# Fitting an antibody Fv to a DUF4242 protein

The chemical problem at this site is that carboxylates lie among hydrophobic side chains on a helical surface, so a binder must cover nonpolar groups without stranding charges. The target is a DUF4242 domain-containing protein from Rhodobacterales. All structures and outcomes here are computed predictions, unverified by experiment.

Target sequence: MDLYIIRRHGIWSNEDELAATNEKSLQVGQEMQDRLRWIRSYAVTEEDGRIGSVCIYEASDREAIREHGQRIGAPSEDVRRAFGTAVKREDPEPVTAV

Starting Fv: VH: QVQLQESGPGLVAPSQSLSITCTVSGFSRTFGGINWVRQPPGKGLEWLGMIRSSGGTSYNSALKSRLSISKDNSKSQVFLKMNSLHTDDTARYYCARWFWIQREYWGQGTTLTVSS VL: DIVLTQSPASLSASVGETVTITCRASGNIGIFLAWYQQKQGKSPQLLVYYGELLGDGVPSRFSGSGSGTQYSLKINSLQPEDFGSYYCQHKDTFLATFGGGTKLEIK

Backbone model:
């Protein structure tokens, strides 16, 4: 399996919409656990105040990422396969999302 | 680091109202909610309700008519209000921030006794 | 509303034994089942989330399993610090509920 980075630019209006998507993402991810595995996500505030994300997944191929995105109602065209990783230190205490 | 601390009146008479405060430090309220849970002496945990970062609320259906949860973001405080208290409301009251990811934070709880 | 039926209500065991606690949901809750440990006079502490994932710092002798409506918490090789109360919990963005609890006592 390979590491993938998925960017979603400002697709949520508020935190409740994001939370509902995350719940669906967890359920669909469990159903697809032989093809992908959620590693971590960062939720960000865009310049216009909307909510976007950067998601890190391990997946068998890009099609698994596309299918997951379609099934959770949050498709993205901005998907990059990671070719390398550098880690200087562990992430700080997470800013937690629901 | 994230800390939650409950504060309340300790002792209240029946038919009066309760207000308990949860003070939150070390955490942004943008992406998380505060839940209220109580535990009567020697009994199990009961979820009371929550307030989300958006300000939206949800309540235990059995208690909904008596509960109100609100927040003051400038003070990083969440308030649990309960009306028409009964002796059955005697319990330890917790606030908690719990998330779909790996880390949860609970206060140490505050005891409420409802007695004449 | 989802109701969680937890069993047994109490359980006695010796250090070194393996025990299993069960939780049954009144409807399909998928992976959205957590397990908590509560020691006397302390706040509840997360053991397992999303049915099977260990909370931060939780020993590997704890394991969660199940999905849909049937879930189990298994504690291998009980230690003295494992005695206390255990709760299953279901939660989503809007609601939460707890099982009735299991008191684990030393034999």
């Amino acid at each position: 399996m390979d590491l993938y980075i998925i960017r979603r630019h400002g697709i949520w209006s508020n935190e409740d919409e994001l939370a509902a998507t995350n719940e669906k993402s967890l359920q669909v991810g469990q159903e697809m656990q032989d093809r992908l595995r959620w590693i971590r996500s960062y939720a960000v505030t865009e310049e216009d105040g909307r909510i976007g994300s950067v998601c890190i997944y391990e997946a068998s191929d890009r099609e698994a990422i596309r299918e997951h995105g379609q099934r959770i109602g949050a498709p993205s065209e901005d998907v990059r396969r990671a070719f390398g990783t550098a880690v200087k230190r562990e992430d700080p205490e997470p800013v937690t999302a629901v | 680091q994230v800390q939650l601390q409950e504060s309340g009146p300790g002792l209240v008479a029946p038919s009066q109202s309760l207000s308990i405060t949860c003070t939150v430090s070390g955490f942004s309220r943008t992406f998380g909610g505060i839940n209220w849970v109580r535990q009567p002496p020697g009994k199990g945990l009961e979820w009371l309700g929550m307030i989300r970062s958006s300000g939206g609320t949800s309540y235990n259906s059995a208690l909904k008519s008596r509960l109100s949860i609100s927040k003051d973001n400038s003070k990083s405080q969440v308030f649990l209000k309960m009306n028409s208290l009964h002796t059955d409301d005697t319990a330890r009251y917790y606030c908690a921030r719990w998330f779909w990811i790996q880390r949860e934070y609970w206060g140490q709880g505050t005891t409420l006794t409802v007695s004449s | 509303d989802i109701v969680l039926t937890q069993s047994p209500a109490s359980l006695s065991a010796s250090v070194g034994e393996t025990v299993t606690i069960t939780c049954r949901a009144s409807g399909n809750i998928g992976i959205f089942l957590a397990w908590y440990q509560q020691k006397q006079g302390k706040s509840p502490q997360l053991l397992v989330y999303y049915g099977e994932l260990l909370g931060d710092g939780v020993p590997s002798r704890f394991s969660g399993s199940g999905s849909g409506t049937q879930y189990s918490l298994k504690i291998n090789s009980l230690q003295p610090e494992d005695f206390g109360s255990y709760y299953c919990q279901h939660k989503d963005t809007f609601l939460a509920t707890f099982g009735g609890g299991t008191k684990l006592e030393i034999k």

Numbering is sequential along each chain. Binder residues are labelled heavy or light, and all others belong to the target. Each trial is compared with the parent, the best design so far.

At the start, heavy CDR-H2 makes polar contacts with Glu15 and Asp16, while the light chain lies against Glu23, Leu26, Gln27 and Gln30.

## Trial 1: heavy R52S/S54T, light G30S

With heavy R52S/S54T and light G30S, the binder is expected to bind about as tightly. In the parent, Asp16 forms a salt bridge with heavy Arg52 and a hydrogen bond with heavy Ser54, while light Gly30 has no steady partner. The variant cannot be placed reliably, so its contacts are unknown. The parent stays.

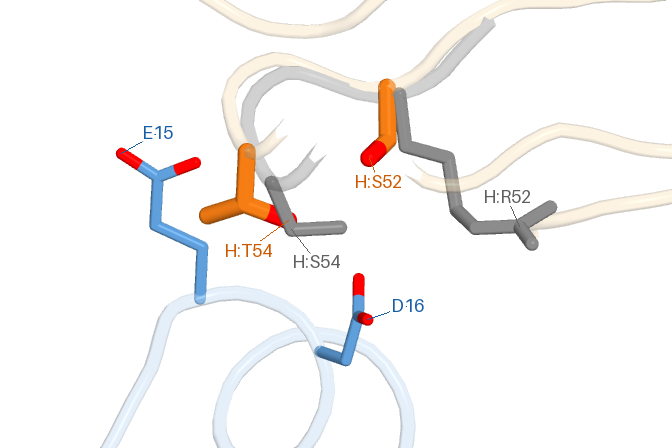
Heavy R52S/S54T overlaid on the parent's pose near Glu15 and Asp16, with old side chains gray, new ones orange and target residues blue. The close-ups each come from a single predicted structure, whose polar contacts are dashed; the text counts only contacts that most of the models share.

## Trial 2: heavy S54T/I101L

The heavy S54T/I101L mutations are predicted to leave affinity about unchanged. Heavy Thr54 keeps the hydrogen bond to Asp16 and adds packing, and heavy Leu101 in CDR-H3 reaches Leu26, where isoleucine had no steady contact. The pose shifts, giving light Ile31 a backbone hydrogen bond to Gln27 but breaking heavy Arg103's salt bridge with Glu93. Gains and losses may cancel, and neither edit is kept.

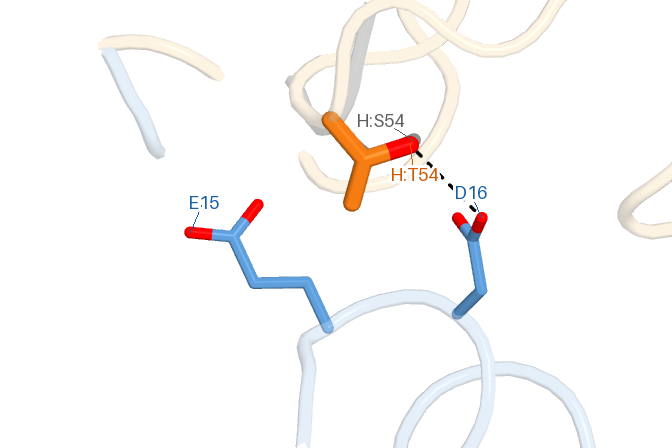
Heavy S54T beside Glu15 and Asp16.

## Trial 3: heavy R52H/W100V

Predicted affinity class for heavy R52H/W100V: compromised. Histidine, shorter and mostly neutral, is a poor substitute in the salt bridge to Asp16. Valine removes a large CDR-H3 ring, although heavy Trp100 only grazes Asn22. No dependable pose emerges to separate these effects, and the parent stands.

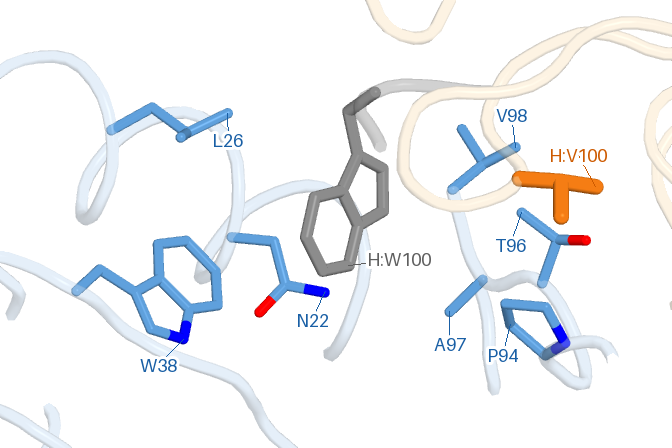
Heavy W100V overlaid on the parent's pose near Asn22, Leu26 and Trp38.

## Trial 4: heavy F31T/Y105P, light F32T

With heavy F31T/Y105P and light F32T, the binder is expected to bind less tightly. Heavy Phe31 in CDR-H1 covers Leu18 and Ala43, and light Phe32 in CDR-L1 spans Glu23, Leu26 and Gln27. Threonines offer much less surface, and proline may strain CDR-H3 at heavy Tyr105, which has no steady contact. The variant's placement is uncertain, and it is dropped.

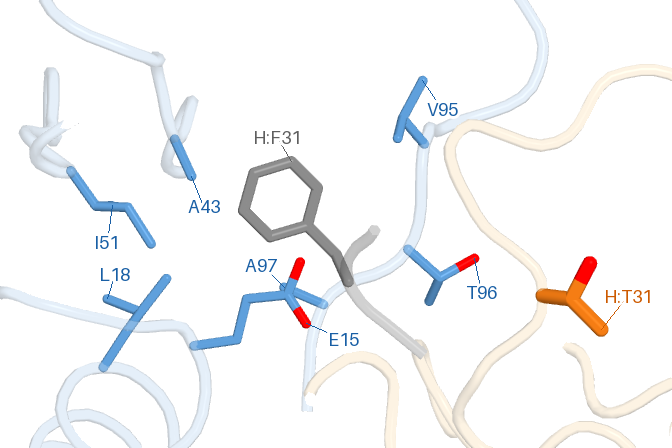
Heavy F31T overlaid on the parent's pose near Leu18, Ala43 and Ile51.

## Trial 5: heavy S53T, light I31V

The heavy S53T and light I31V mutations are predicted to compromise affinity. Heavy Ser53 hydrogen-bonds to Glu15, and light Ile31 rests on Leu26 and Gln30. An added methyl might crowd the first contact, or a missing one loosen the second, but no trustworthy pose shows which. The parent remains.

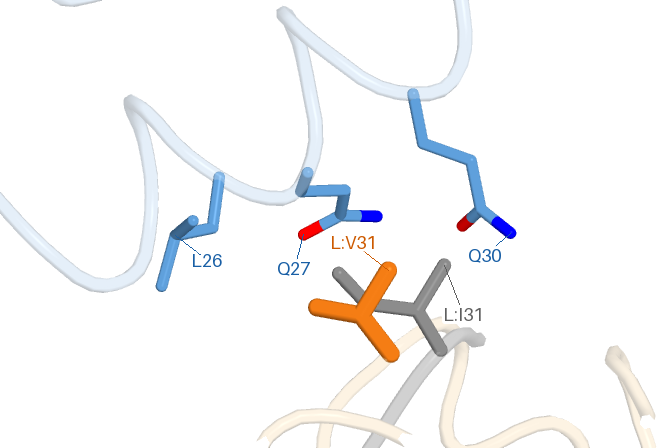
Light I31V beside Leu26, Gln27 and Gln30.

## Trial 6: heavy G32I/R52S

Predicted affinity class for heavy G32I/R52S: compromised. Serine gives up the charge facing Asp16, but was tolerated in trial 1's combination. Suspicion therefore falls on heavy Gly32, which has no steady contact but may lack room for a branched side chain. The variant has no reliable pose to test this and is set aside.

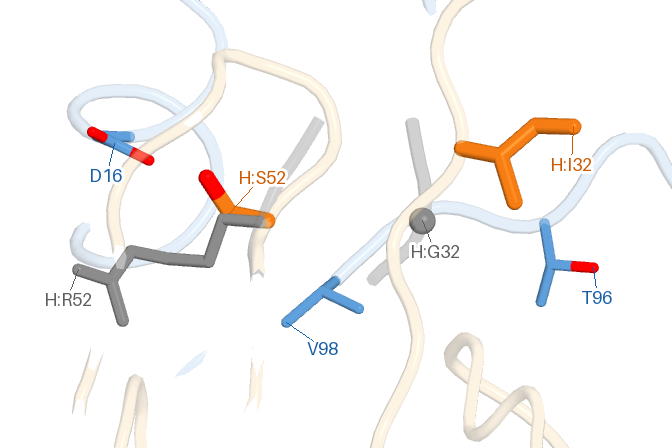
Heavy G32I/R52S overlaid on the parent's pose near Asp16, Thr96 and Val98.

## Trial 7: heavy S53Y, light T93I

With heavy S53Y and light T93I, the binder is expected to bind about as tightly. Heavy Tyr53 leans on Glu15 instead of hydrogen-bonding to it. In CDR-L3, light Ile93 trades threonine's hydrogen bonds to Glu23 for contact with Ala19 and Ala20. Packing seems to compensate for the lost bonds, and the parent stays.

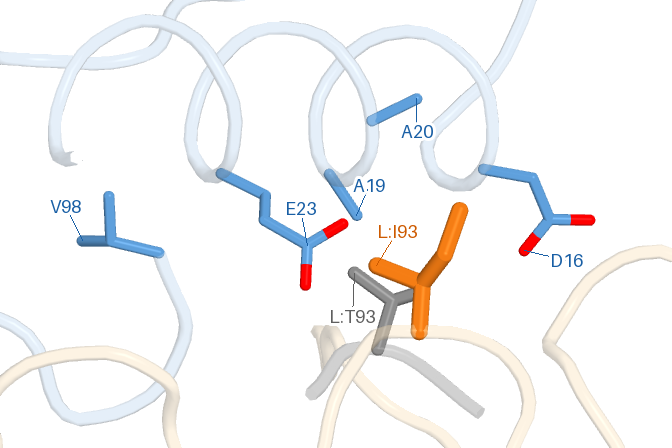
Light T93I near Ala19, Ala20 and Glu23.

## Trial 8: heavy W100F, light T93V

The heavy W100F and light T93V mutations are predicted to largely spare affinity. Heavy Phe100 meets Ala19 and Val98, where tryptophan only brushed Asn22. Light Val93 touches Ala19 and keeps the backbone hydrogen bond to Glu23, but lacks the hydroxyl for the side-chain bond. This looks like an even exchange, and it is not adopted.

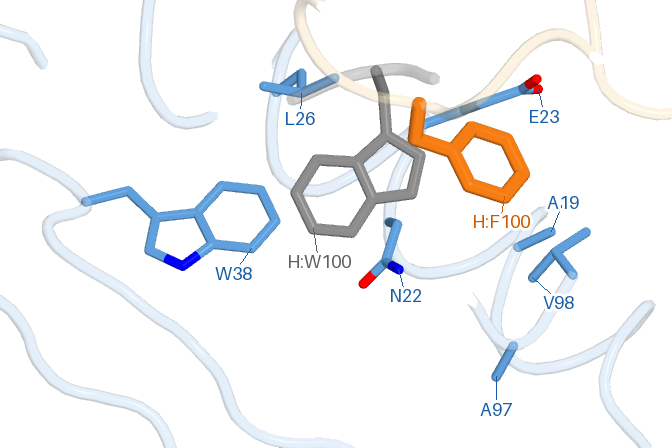
Heavy W100F near Ala19, Asn22 and Val98.

## Trial 9: heavy F27L/F99V, light F32P

Predicted affinity class for heavy F27L/F99V with light F32P: compromised. The lost rings are heavy Phe27, which lies on Val95, heavy Phe99, which has no steady partner, and light Phe32, which covers the helix around Leu26. The new contacts cannot be resolved. Replacing light Phe32 is shared with trial 4, suggesting that this ring matters without isolating it. The parent is retained.

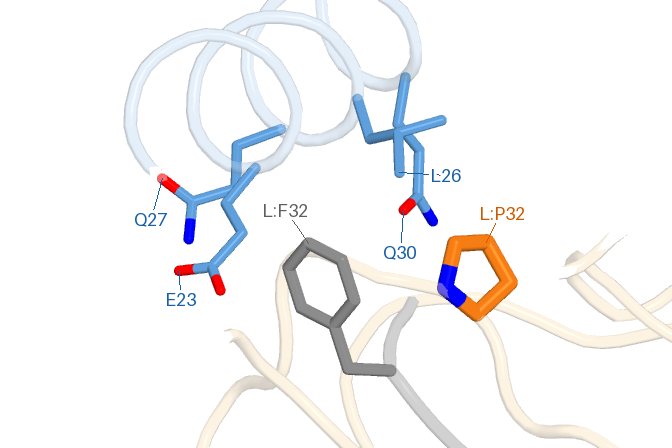
Light F32P beside Glu23, Leu26, Gln27 and Gln30.

## Trial 10: heavy F31L, light G30N

With heavy F31L and light G30N, the binder is expected to bind about as tightly. Heavy Leu31 gives up Leu18 and Ala43, while light Asn30 reaches Gln27. In the shifted pose, heavy Arg29 hydrogen-bonds to Thr45 and heavy Phe99 meets Glu15 and Ala97, but light Ile31 leaves Leu26. The interface appears to rearrange without net gain, so the parent stays.

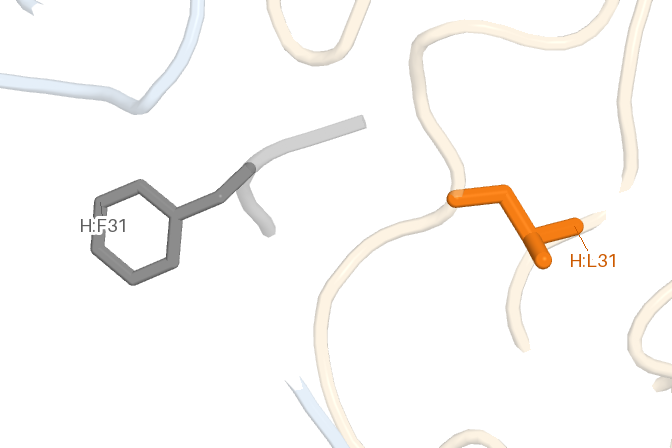
Heavy F31L with the parent overlaid on the new pose, and no target residue near enough to draw.

## Trial 11: heavy F31L/I101L, light D92T

The heavy F31L/I101L and light D92T mutations are predicted to boost affinity. Light Asp92 holds a negative charge near Glu23, whereas neutral threonine merely grazes it. Heavy Leu101 gains hydrophobic contact with Trp38, and heavy Leu31 again loses its packing. As the pose shifts, light Ile31 gains a backbone hydrogen bond to Gln27 and heavy Arg103 loses Glu93.

Both heavy edits appeared in earlier neutral trials, so relief of charge repulsion is a plausible cause, though it is not isolated. This variant becomes the parent.

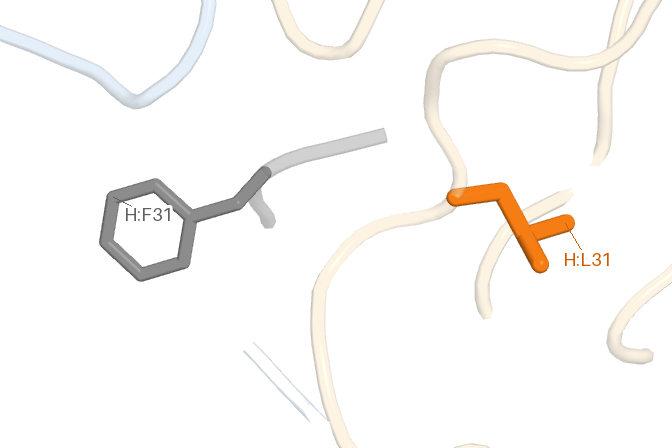
Heavy F31L with the previous parent overlaid on the new pose, and no target residue within drawing range.

## Trial 12: heavy W100F, light G30N/T93V

Predicted affinity class for heavy W100F with light G30N/T93V: essentially unaltered. Heavy Phe100 extends tryptophan's Glu23 contact to Asn22, Leu26 and Trp38, light Asn30 settles against Gln27, and light Val93 and heavy Phe99 reach Ala19. Losses may offset this packing: Glu23 loses the hydroxyl of light Thr93, Asp16 its salt bridge with heavy Arg52, and Gln27 its bond to light Ile31. The parent stands.

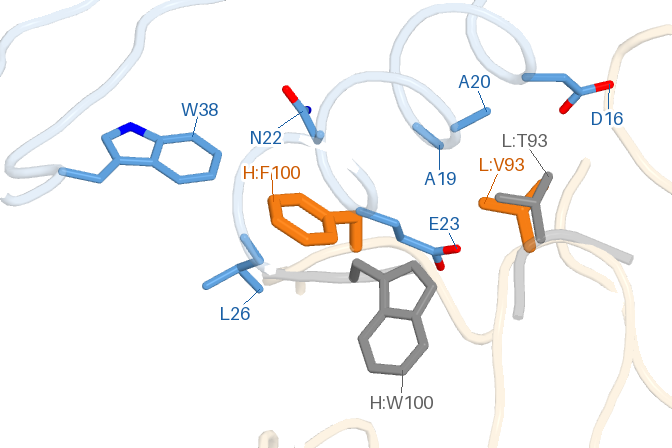
Heavy W100F and light T93V near Ala19, Glu23, Leu26 and Trp38.

## Trial 13: heavy L101G, light I31L

With heavy L101G and light I31L, the binder is expected to bind less tightly. Glycine removes the side chain touching Trp38, and leucine moves the branch point of light Ile31, which fits against Leu26 and Gln30. Either could loosen the packing, but the pose is too uncertain to tell. Both are discarded.

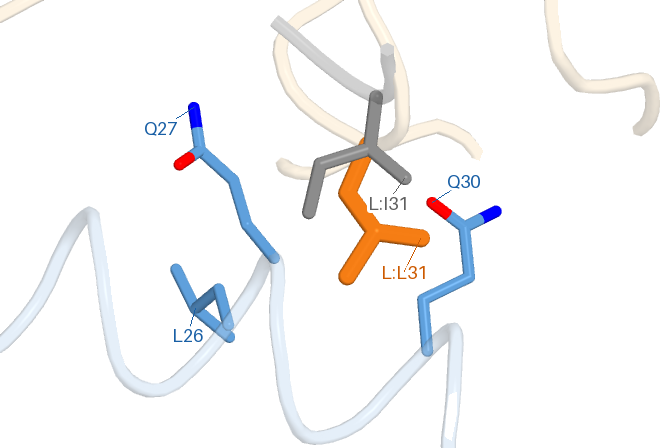
Light I31L beside Leu26, Gln27 and Gln30.

## Trial 14: heavy R29I/R97H, light G30L

The heavy R29I/R97H and light G30L mutations are predicted to compromise affinity severely. In the parent, heavy Arg29 pairs with Glu15 and touches Ala97, heavy Arg97 hydrogen-bonds to the Val98 backbone, and light Gly30 skims Gln27. Removing these cations probably suits the acidic surface poorly, although no credible pose confirms it. The parent remains.

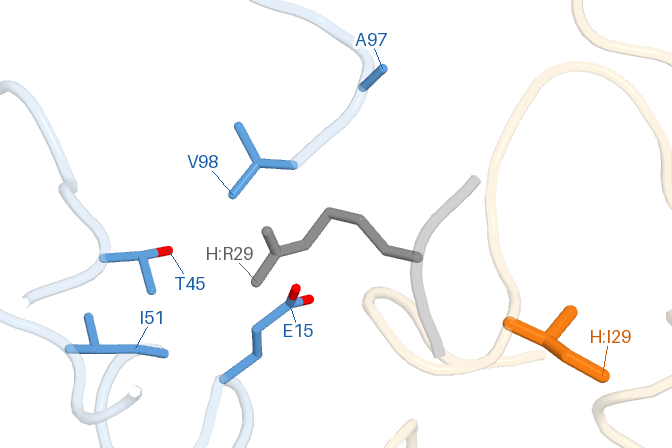
Heavy R29I overlaid on the parent's pose near Glu15, Thr45 and Ala97.

## Trial 15: heavy S54F/R97N

Predicted affinity class for heavy S54F/R97N: severely compromised. Phenylalanine cannot replace serine's hydrogen bond to Asp16, and asparagine lacks the reach and charge of the arginine bonded to Val98. The variant cannot be placed reliably and is dropped. As in trial 14, a large loss accompanies replacing heavy Arg97, though other edits could contribute.

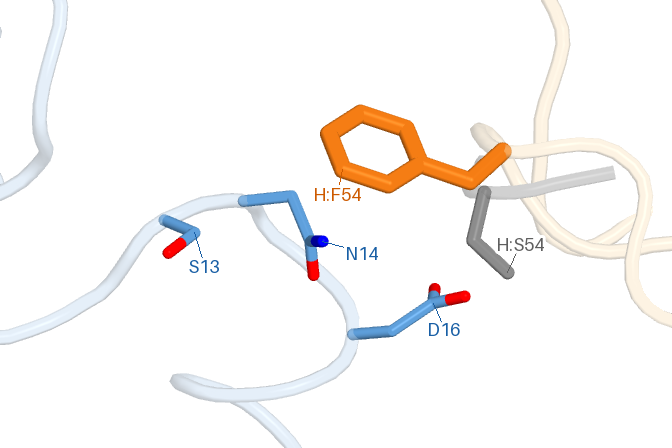
Heavy S54F overlaid on the parent's pose near Ser13, Asn14 and Asp16.

## Trial 16: heavy S54T, light Y50I

With heavy S54T and light Y50I, the binder is expected to bind much more tightly. Heavy Thr54 keeps the hydrogen bond to Asp16, adds one through its backbone, and nestles against Asn14 and Asp16. In CDR-L2, light Ile50 covers Leu26 as tyrosine did. Elsewhere, heavy Arg97 gains a salt bridge with Glu15, heavy Ser53 bonds to the Asp16 backbone, and heavy Arg29 bonds to Thr45. Heavy Arg52's salt bridge and light Ile31's bond to Gln27 are lost.

Heavy S54T brought no net gain in trials 1 and 2, so the benefit may depend on this parent or on the smaller light Ile50 letting the binder settle. This variant becomes the parent.

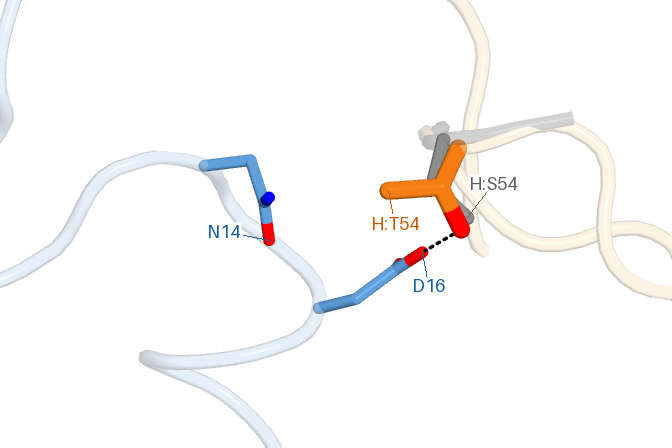
Heavy S54T beside Asn14 and Asp16.

## Trial 17: heavy Q102I/E104K, light G30S

The heavy Q102I/E104K and light G30S mutations are predicted to compromise affinity severely. Heavy Ile102 loses glutamine's faint contact with Thr96 and Ala97, heavy 104 has no steady partner with either charge, and light Ser30 just reaches Gln27.

These small changes hardly explain the loss, which may be indirect. Light Asp56 now approaches the like-charged Glu93, heavy Ser53 and Thr54 lose some of their hold on Asp16, and heavy Phe99 leaves Leu18. The parent stays.

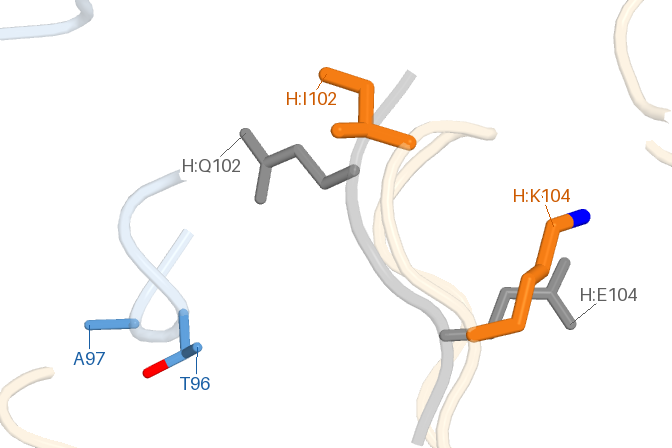
Heavy Q102I/E104K near Thr96 and Ala97.

## The resulting design

The best design comes from trial 16 and carries heavy F31L/S54T/I101L with light Y50I/D92T. It is predicted to bind far better than the start, with moderate confidence in the modelled interface.

Final Fv: VH: QVQLQESGPGLVAPSQSLSITCTVSGFSRTLGGINWVRQPPGKGLEWLGMIRSTGGTSYNSALKSRLSISKDNSKSQVFLKMNSLHTDDTARYYCARWFWLQREYWGQGTTLTVSS VL: DIVLTQSPASLSASVGETVTITCRASGNIGIFLAWYQQKQGKSPQLLVYIGELLGDGVPSRFSGSGSGTQYSLKINSLQPEDFGSYYCQHKTTFLATFGGGTKLEIK

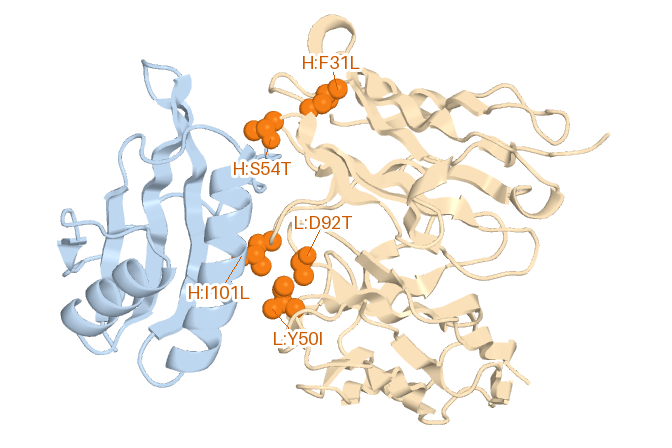
The final complex, with the target pale blue, the binder pale orange and side chains that differ from the start as orange spheres.

## What the target wants

The predictions favor cations and hydroxyls facing the acidic residues. Heavy Arg29 and Arg97 pair with Glu15, and heavy Ser53 and Thr54 hydrogen-bond to Asp16. Salt bridges from heavy Arg52 to Asp16 and heavy Arg103 to Glu93 appear more negotiable, since each disappears in an improving trial.

Along the helix, they favor substantial hydrophobic side chains. Heavy Phe99 covers Leu18 and Ala19, while heavy Trp100 and Leu101 join light Ile31, Phe32 and Ile50 around Leu26, with heavy Leu101 also reaching Trp38. Phenylalanine appears acceptable at heavy 100. Near Glu23, neutral residues are favored at light 92 and 93.

The predictions argue against carboxylates near Glu23 or Glu93, against replacing heavy Arg97 or light Phe32, and against reshaping light Ile31. Trading hydrogen bonds for packing tends only to break even. Because every trial combines edits, these preferences remain inferences about individual positions.